# A nanobody against the side of a four-helix bundle

The surface covered by this nanobody lay along two helical stretches of a four-helix bundle protein from Bacteroidota. It combined a hydrophobic patch, rich in leucine, with many charged side chains. The structures and outcomes described here all came from prediction, and binding was never measured.

Target sequence: MDKFKLEERLIDFAANIILFCNDVDKSYAGNHLVGQIVRSSTSPALNYGEAQSAESKKDFVHKMGICLKELRETLNCLKIIEKAKLILNPELVTTLKKEANELISIFVSSLKTAKTNSEIKNR

Starting nanobody: EVQLVESGGGVVQPGRSLRLSCAASGFTLSNYAMHWVRQAPGKGLEWIGNILYRDLTNYNPSLKSLVTISRDDSTNTLYLQMNSLRAEDTAIYYCARGRLFISIRASDPDGLQSWGKGTLVTVSS

A model of the two together, with the target as the first chain:
């Protein structure tokens, strides 16, 4: 995945989450979960952008790990919103969960590759 | 199973209009960014435009005055209206489903995950 394309994909995901939040029930629980998911869904784009300017491999791996953690938090927030029936259009949640899983898989693979290359270089 | 089937292509005279259809099944069309893309003989893919969640439309600036994208939620069908057709509009026309409800980069074809087989439009005297 081209790193410009991955960054744009993370930005698109965050924008789609923000639109999705307009459709979440405005109960106390709904508003609370909206606050959490907006933070967790926007953080990966910001940290990935900073990771592209990292001066050490250790810093890069750390920022990529933050992206992965936040994407997993976002996925769990979506699952909670769905199971609590705080959204009327379940296809919107299904679409976002699918994208979150795909992004998680990309970051898992990227972190695995970064660790493998470090081990090869140190030999 | 996500399916997209284009129709309405054929031979048409220059200066005429044509409306293409894209029947969607396996998903609710209005919940996704939907795109039209074309490929002229021997050329690369050219993005025409999209219609997003809540009917926001975006068009390739070079085609904006010639095309209109719309949809009918009751039939789960996407449309491309093309006016004042020219020989250079001869192409295979595809509809495609975006990954999500909107795209910040409306002209980025890399975000298109499901494609139809296309319908051929030939503009010829």
């Amino acid at each position: 995945m081209d790193k410009f394309k991955l960054e744009e994909r993370l930005i698109d995901f965050a924008a789609n989450i923000i639109l999705f939040c307009n459709d979440v029930d405005k109960s106390y629980a709904g508003n609370h979960l909206v606050g959490q998911i907006v933070r967790s869904s926007t953080s990966p784009a910001l940290n990935y952008g900073e990771a592209q300017s990292a001066e050490s491999k250790k810093d890069f791996v750390h920022k990529m790990g933050i992206c992965l953690k936040e994407l997993r938090e976002t996925l769990n927030c979506l699952k909670i919103i769905e199971k609590a029936k705080l959204i009327l259009n379940p296809e919107l949640v299904t679409t976002l969960k699918k994208e979150a899983n795909e992004l998680i898989s990309i970051f898992v693979s990227s972190l695995k590759t970064a660790k493998t290359n470090s081990e090869i270089k140190n030999r | 199973e996500v399916q997209l089937v284009e129709s309405g292509g054929g031979v048409v005279q220059p200066g005429r209009s044509l409306r293409l259809s894209c029947a969607a099944s396996g998903f609710t069309l209005s919940n996704y960014a939907m795109h039209w893309v074309r490929q002229a003989p021997g050329k690369g893919l050219e993005w025409i435009g999209n219609i997003l969640y809540r009917d926001l439309t975006n068009y390739n600036p070079s085609l904006k005055s010639l095309v209109t994208i719309s949809r009918d939620d009751s039939t789960n069908t996407l449309y491309l209206q093309m006016n004042s057709l020219r020989a250079e509009d001869t192409a295979i026309y595809y509809c495609a489903r975006g990954r999500l409800f909107i795209s910040i980069r409306a002209s980025d074809p890399d975000g298109l995950q499901s494609w139809g087989k296309g319908t051929l439009v030939t503009v010829s005297s």

Residues are numbered sequentially along each chain, without an antibody scheme. The binder's CDR1 loop lay near target E91, CDR2 reached D23, and the long CDR3 spanned both stretches. Each trial mutated the template, meaning the best design so far.

## CDR3 and the loops beside it

Trial 1 combined L56→G/I102→V/R105→S/Q113→D. In CDR3, I102 had rested on target A15 and L19, R105 had met E8, and Q113 had grazed E102. L56 in CDR2 had no lasting contact. The variant came out ahead in the prediction and became the template. V102 retained target L19 and a backbone hydrogen bond to N16, while S105 and D113 made only glancing contacts. These changes did not explain the gain.

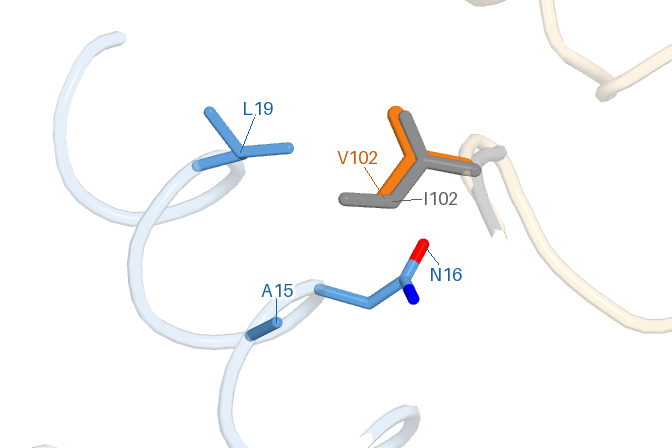
Binder I102→V near target A15, N16 and L19, with the old side chain gray, the new one orange and target residues blue. Here and below, any dashes link polar atoms that lie close in one sampled model; the text goes by what most predictions agree on, which may be fewer bonds.

Trial 2 made Y53→V/R54→P/R99→Y/F101→L. Binder Y53 and R54 had both bonded to target D23, R99 had paired with target E99, and F101 had nestled among target N16, F20, L92, T95 and L96. The design ranked far lower and could not be placed reliably. Removing two salt bridges along with the ring in the hydrophobic patch was probably too much.

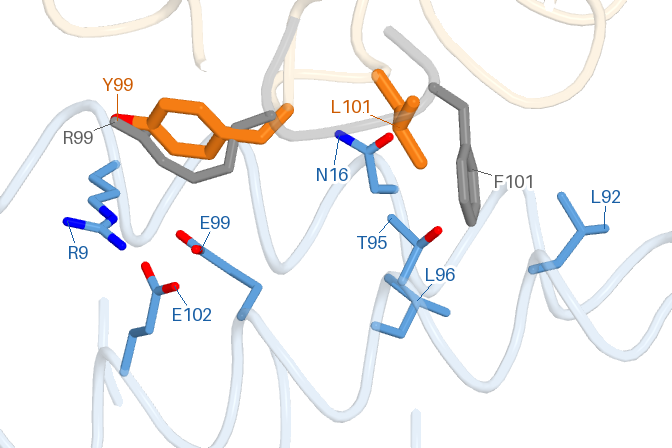
Binder R99→Y/F101→L laid onto the template's pose, near target R9, N16, L96 and E99.

Trial 3 stayed within CDR3, with L100→G/V102→I/I104→V/S105→R. L100 had touched target D12, N16 and E99, V102 had met L19, I104 had leaned on I11 and D12, and S105 had skimmed E8 and D12. The set was expected to reduce affinity. Although I102 added contacts and R105 formed a salt bridge with target E8, G100 and V104 scarcely reached the surface. The lost packing may have outweighed the additions.

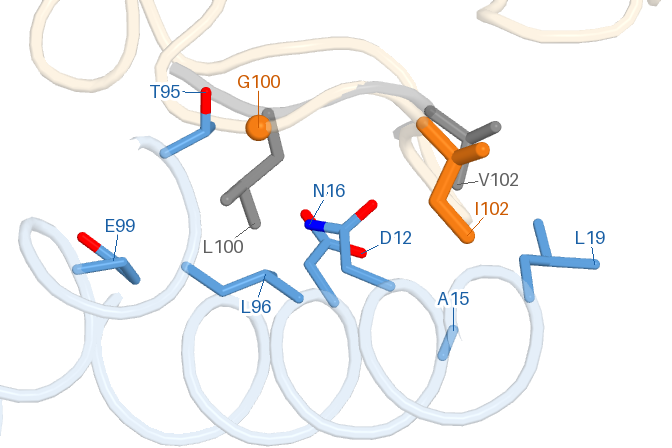
Binder L100→G/V102→I beside target D12, A15, N16 and L19.

Trial 4, D110→E, lengthened the CDR3 acid that had paired with target K5. The ranking hardly moved, and the template stayed. E110 lay against K5 without the salt bridge, suggesting that the exact geometry mattered little.

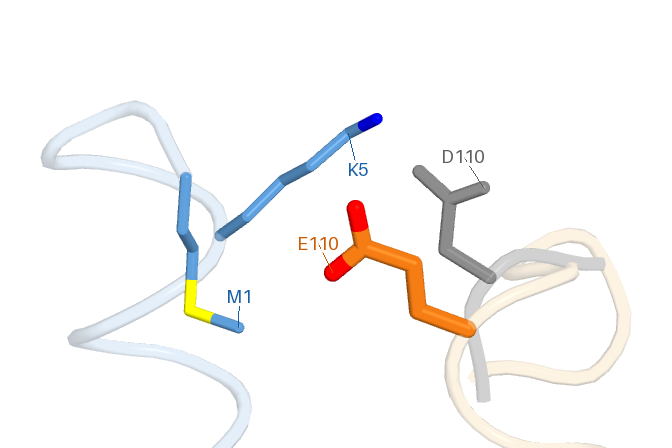
Binder D110→E beside target M1 and K5.

Trial 5 introduced D55→G/V102→I/I104→L/G111→Y. Binder D55 and G111 had no stable partners, while V102 had packed against target L19 and I104 against I11 and D12. This variant came out behind in the prediction. L104 preserved the old contacts, and Y111 hydrogen-bonded to the target backbone at K5 and R9. Binder Y53 traded its bond with D23 for one with the backbone of L19. No single cause stood out.

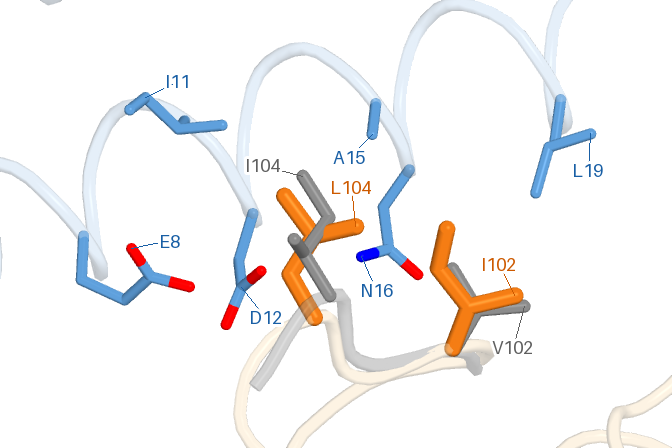
Binder I104→L/V102→I near target I11, D12, A15 and L19.

## The hydrophobic patch and its rim

Trial 6 spanned all three loops with T28→Y/Y32→D/Y53→V/D113→Y. Binder T28 and Y32 had hydrogen-bonded to target E91, Y32 also to T95, and Y53 to D23, while D113 had brushed K98. The mutations were predicted to diminish binding sharply, and no dependable pose emerged. Lost hydrogen bonds and a new acid near target E91 were plausible causes.

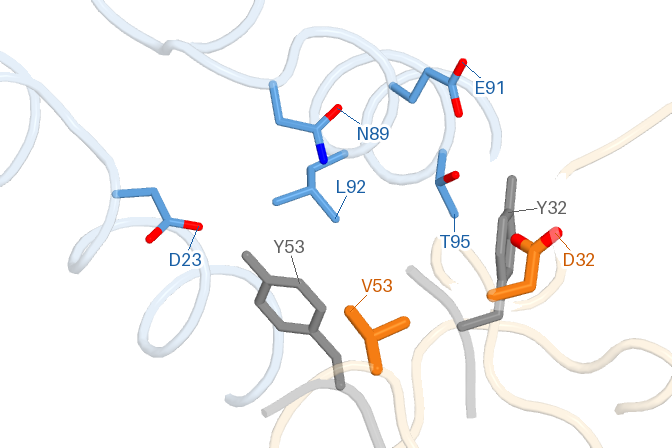
Binder Y53→V/Y32→D near target D23, E91, L92 and T95.

Trial 7, F101→Y, added a hydroxyl to the binder ring seated among target F20, L92 and L96. It ranked lower. Y101 kept the packing and even added a hydrogen bond to the backbone of target N16. That bond may not have repaid the cost of taking a polar group out of water.

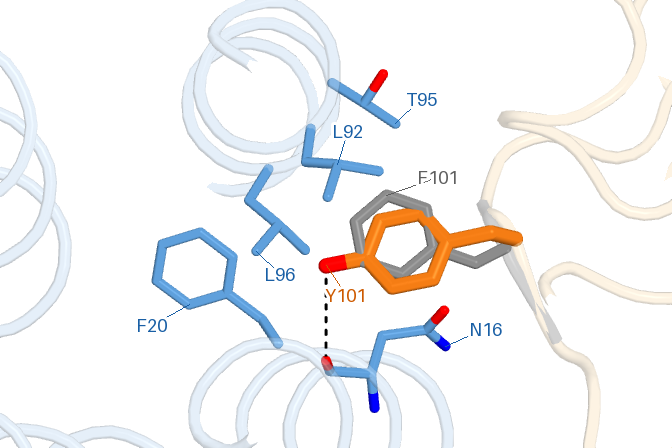
Binder F101→Y among target N16, F20, L92, T95 and L96.

## Along the target's first helix

Trial 8 brought A33→G/D55→G/V102→I/I104→P. Binder A33 and D55 had no regular contacts, V102 had touched target L19, and I104 had packed against I11 and D12, bonding to D12 through its backbone. The combination was expected to hurt. I102 matched valine's contacts, but P104 only grazed D12. Proline lacks a backbone NH and restricts loop shape, which might explain the lost grip.

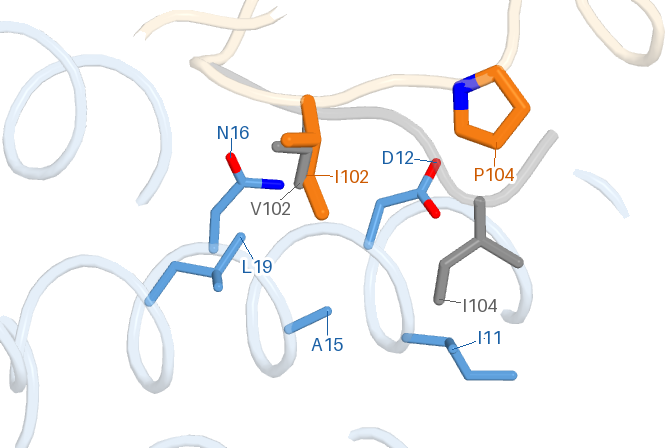
Binder V102→I/I104→P along target I11, D12, N16 and L19.

Trial 9 made Y32→N/I104→F/S105→R/G111→F. Binder Y32 had bonded to target E91 and T95, I104 had covered I11 and D12, and S105 and G111 had made little or no contact. The design ranked higher and became the template. F104 extended the packing to target A15, R105 paired with E8, and F111 lay on E8 and R9, while N32 largely let go. Salt bridges also appeared from binder R99, D108 and D113 to target E102, K5 and K98, respectively. Broader CDR3 coverage probably helped, though no mutation could be credited alone.

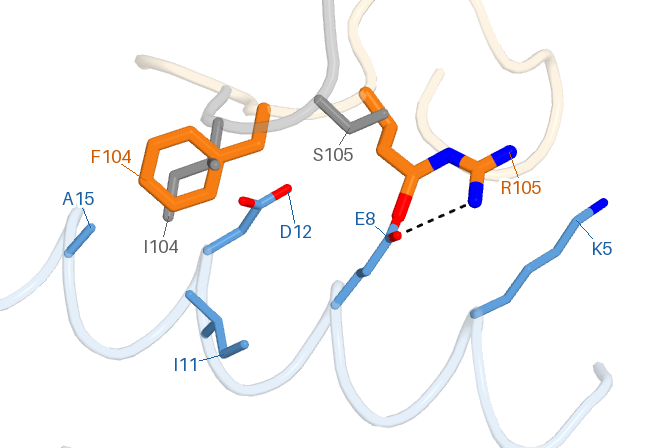
Binder I104→F/S105→R against target E8, I11, D12 and A15.

Trial 10 tested N32→Y/V102→I/S103→R/D110→S. Binder N32 had skimmed target E91 and T95, V102 had met L19, S103 had hydrogen-bonded to D12, and D110 had paired with K5. In the prediction, it came out behind. Y32 regained its hydrogen bonds and R103 bridged to target E8 and D12, but binder positions 99, 110 and 113 each lost a salt bridge. The new pairs seemingly came at the expense of existing ones.

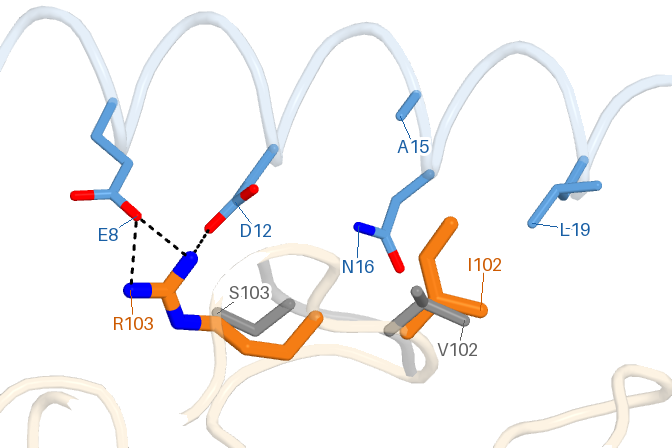
Binder V102→I/S103→R near target E8, D12, N16 and L19.

## The charged edges

Trial 11 applied T28→F/R97→Q/D110→E/F111→R. The backbone of binder T28 had bonded to target E91, R97 had sat near the like-charged K98, D110 had paired with K5, and F111 had covered E8 and R9. A large reduction in affinity was expected. E110 held the K5 salt bridge and R111 paired with target E8 and D12, yet F28 hardly met E91 and binder D108 lost K5. Extra charge pairs perhaps could not replace the aromatic packing and the bond at position 28.

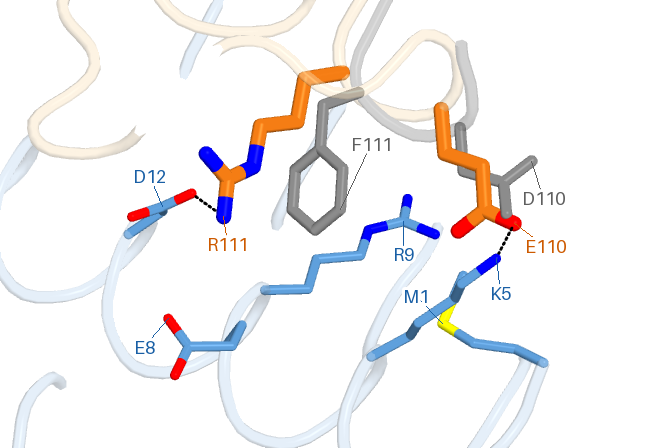
Binder F111→R/D110→E beside target K5, E8, R9 and D12.

Trial 12 carried Y53→W/L100→Q/D108→Q/D110→Y. Binder Y53 had contacted target D23 and L92, L100 had lain across D12, N16 and E99, and both aspartates had paired with K5. It came out far behind in the prediction, with its placement uncertain. Neutralizing both acids, making position 100 polar and enlarging the CDR2 ring could each have contributed.

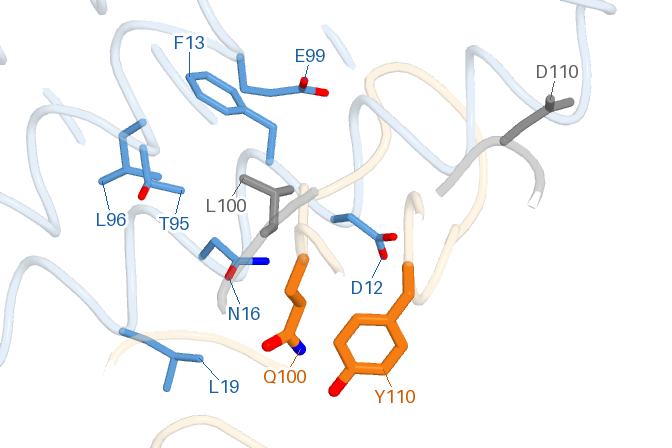
Binder L100→Q/D110→Y laid onto the template's pose, with target D12, F13, N16 and E99.

Trial 13 made T28→N/Y53→L/R99→W/R105→D. Binder T28 and Y53 had bonded to target E91 and D23, R99 had bridged target E99 and E102, and R105 had paired with E8. These mutations were expected to hurt badly. There was no trustworthy pose to inspect, but removing two arginines and adding an acid likely suited those glutamates poorly.

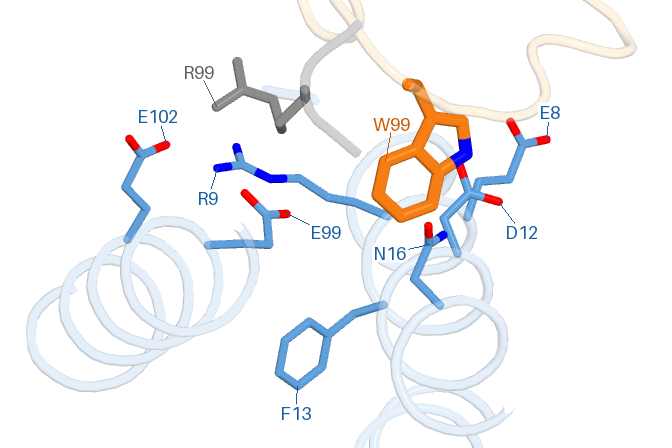
Binder R99→W laid onto the template's pose, near target R9, E99 and E102.

Trial 14 combined R99→K/V102→I/F104→P/R105→S. The binder's arginines had engaged the same target glutamates, V102 had touched L19, and F104 had covered I11, D12 and A15. The variant ranked far lower, again without a reliable pose. Lysine kept the charge but lacked arginine's broad hydrogen-bonding group, and proline may have distorted the loop.

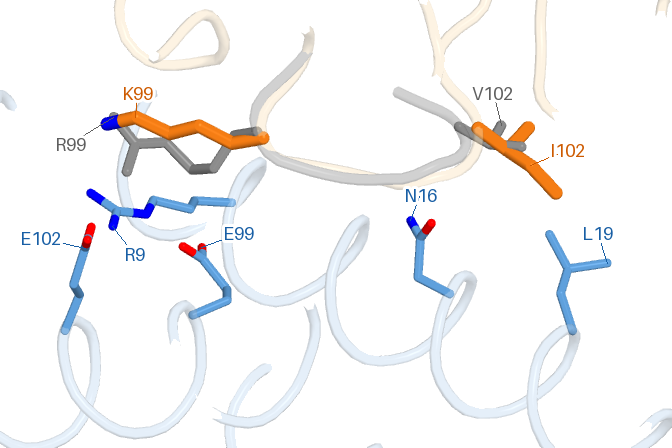
Binder R99→K/V102→I laid onto the template's pose, near target N16, L19, E99 and E102.

## CDR2 and the span of CDR3

Trial 15 isolated D55→G, at a CDR2 position with no persistent target contact. It ranked about level and was not kept. G55 found no partner either, and binder Y53 lost target D23 and L92, which suggested that those contacts were not indispensable.

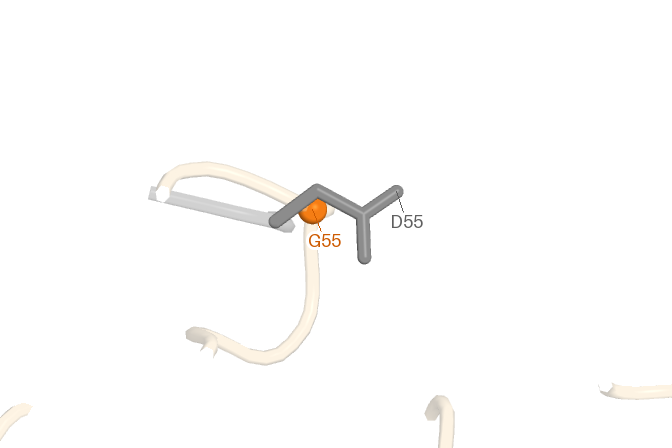
Binder D55→G, with no target residue near enough to draw.

Trial 16, S103→T, added a methyl group to the CDR3 serine that had hydrogen-bonded to target D12. Predicted binding was essentially unchanged, so serine stayed. T103 made no lasting contact, implying that the bond was worth little, perhaps because water could replace it.

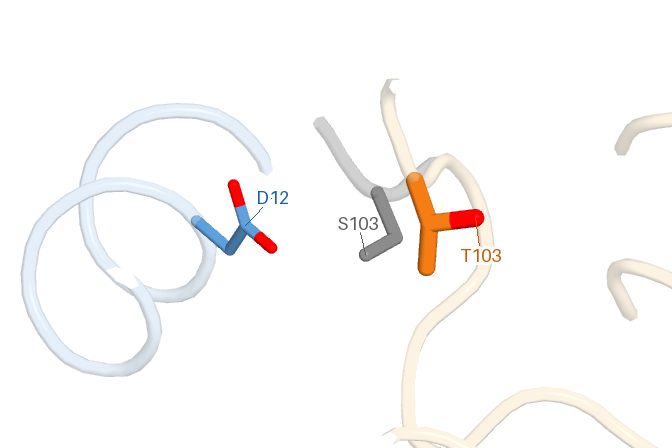
Binder S103→T beside target D12.

Trial 17, L52→N, put a polar amide in place of a CDR2 leucine with no stable target partner. It was predicted to boost binding and was carried forward. N52 also stayed off the target, while binder R105 gained a salt bridge to target D12. An indirect effect on loop shape was possible, but the contacts left the cause open.

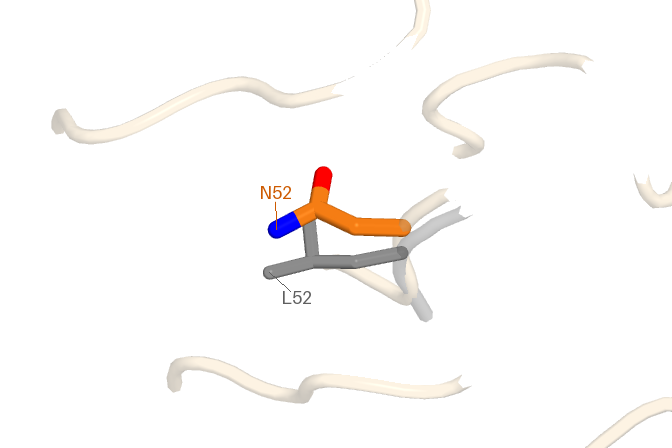
Binder L52→N, with no target residue within drawing range.

Trial 18 made R99→K/V102→I/F104→P/F111→Y. Binder R99 had paired with target E99 and E102, V102 had met L19, F104 had rested on D12 and A15, and F111 on K5 and R9. The design came out far behind in the prediction. Its pose shifted: Y111 moved to target T95, K98 and E99, K99 formed no salt bridges, P104 disengaged, and CDR1 lost hydrogen bonds to N89 and E91. Weakening several CDR3 anchors together probably let the binder slide.

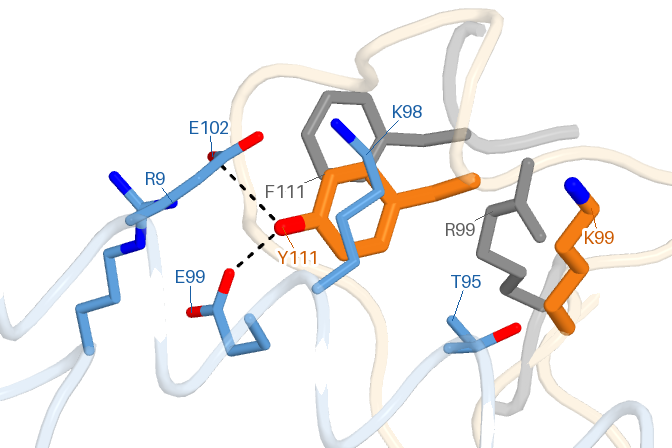
Binder F111→Y/R99→K near target T95, K98 and E99, with the template laid onto the variant's pose.

## The whole interface

The best design was the one from trial 17, which ranked far higher than the start. It carried Y32→N/L52→N/L56→G/I102→V/I104→F/G111→F/Q113→D, with R105 removed and later restored.

Final nanobody: EVQLVESGGGVVQPGRSLRLSCAASGFTLSNNAMHWVRQAPGKGLEWIGNINYRDGTNYNPSLKSLVTISRDDSTNTLYLQMNSLRAEDTAIYYCARGRLFVSFRASDPDFLDSWGKGTLVTVSS

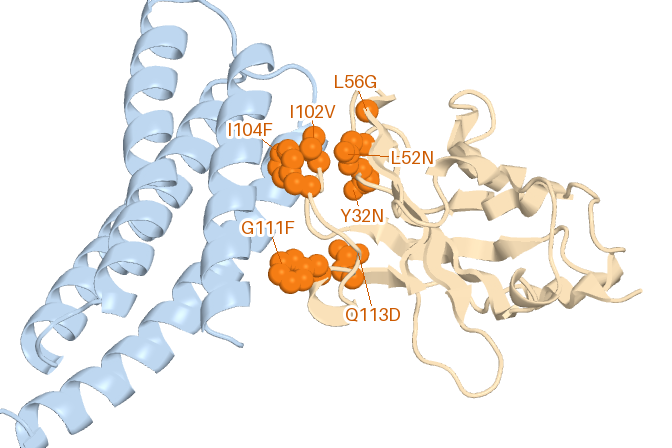
The final complex, with the target pale blue, the binder pale orange and side chains that differ from the start as orange spheres.

The predictions favored a hydrophobic center in CDR3. Binder F101 sat among target F20, L92 and L96, flanked by L100 and V102, while the backbones of F101 and V102 bonded to target N16. Phenylalanines at binder positions 104 and 111 extended the packing along the first helix, although they arrived together with other mutations.

Around that center, the predictions favored complementary charges: binder arginines at 54, 99 and 105 facing target acids, and aspartates at 108, 110 and 113 facing target K5 and K98. Binder T28, N31 and Y53 supplied hydrogen bonds at the rim. Asparagine at 52, away from direct contact, was the only improvement isolated by a single mutation.

The clearest thing to avoid was a hydroxyl on the ring of binder F101. Designs also ranked lower whenever they replaced binder Y53, R99 or L100, put proline at 104, or restored isoleucine at 102, though none of these was tested alone. New salt bridges did not rescue designs that gave up established packing or charge pairs.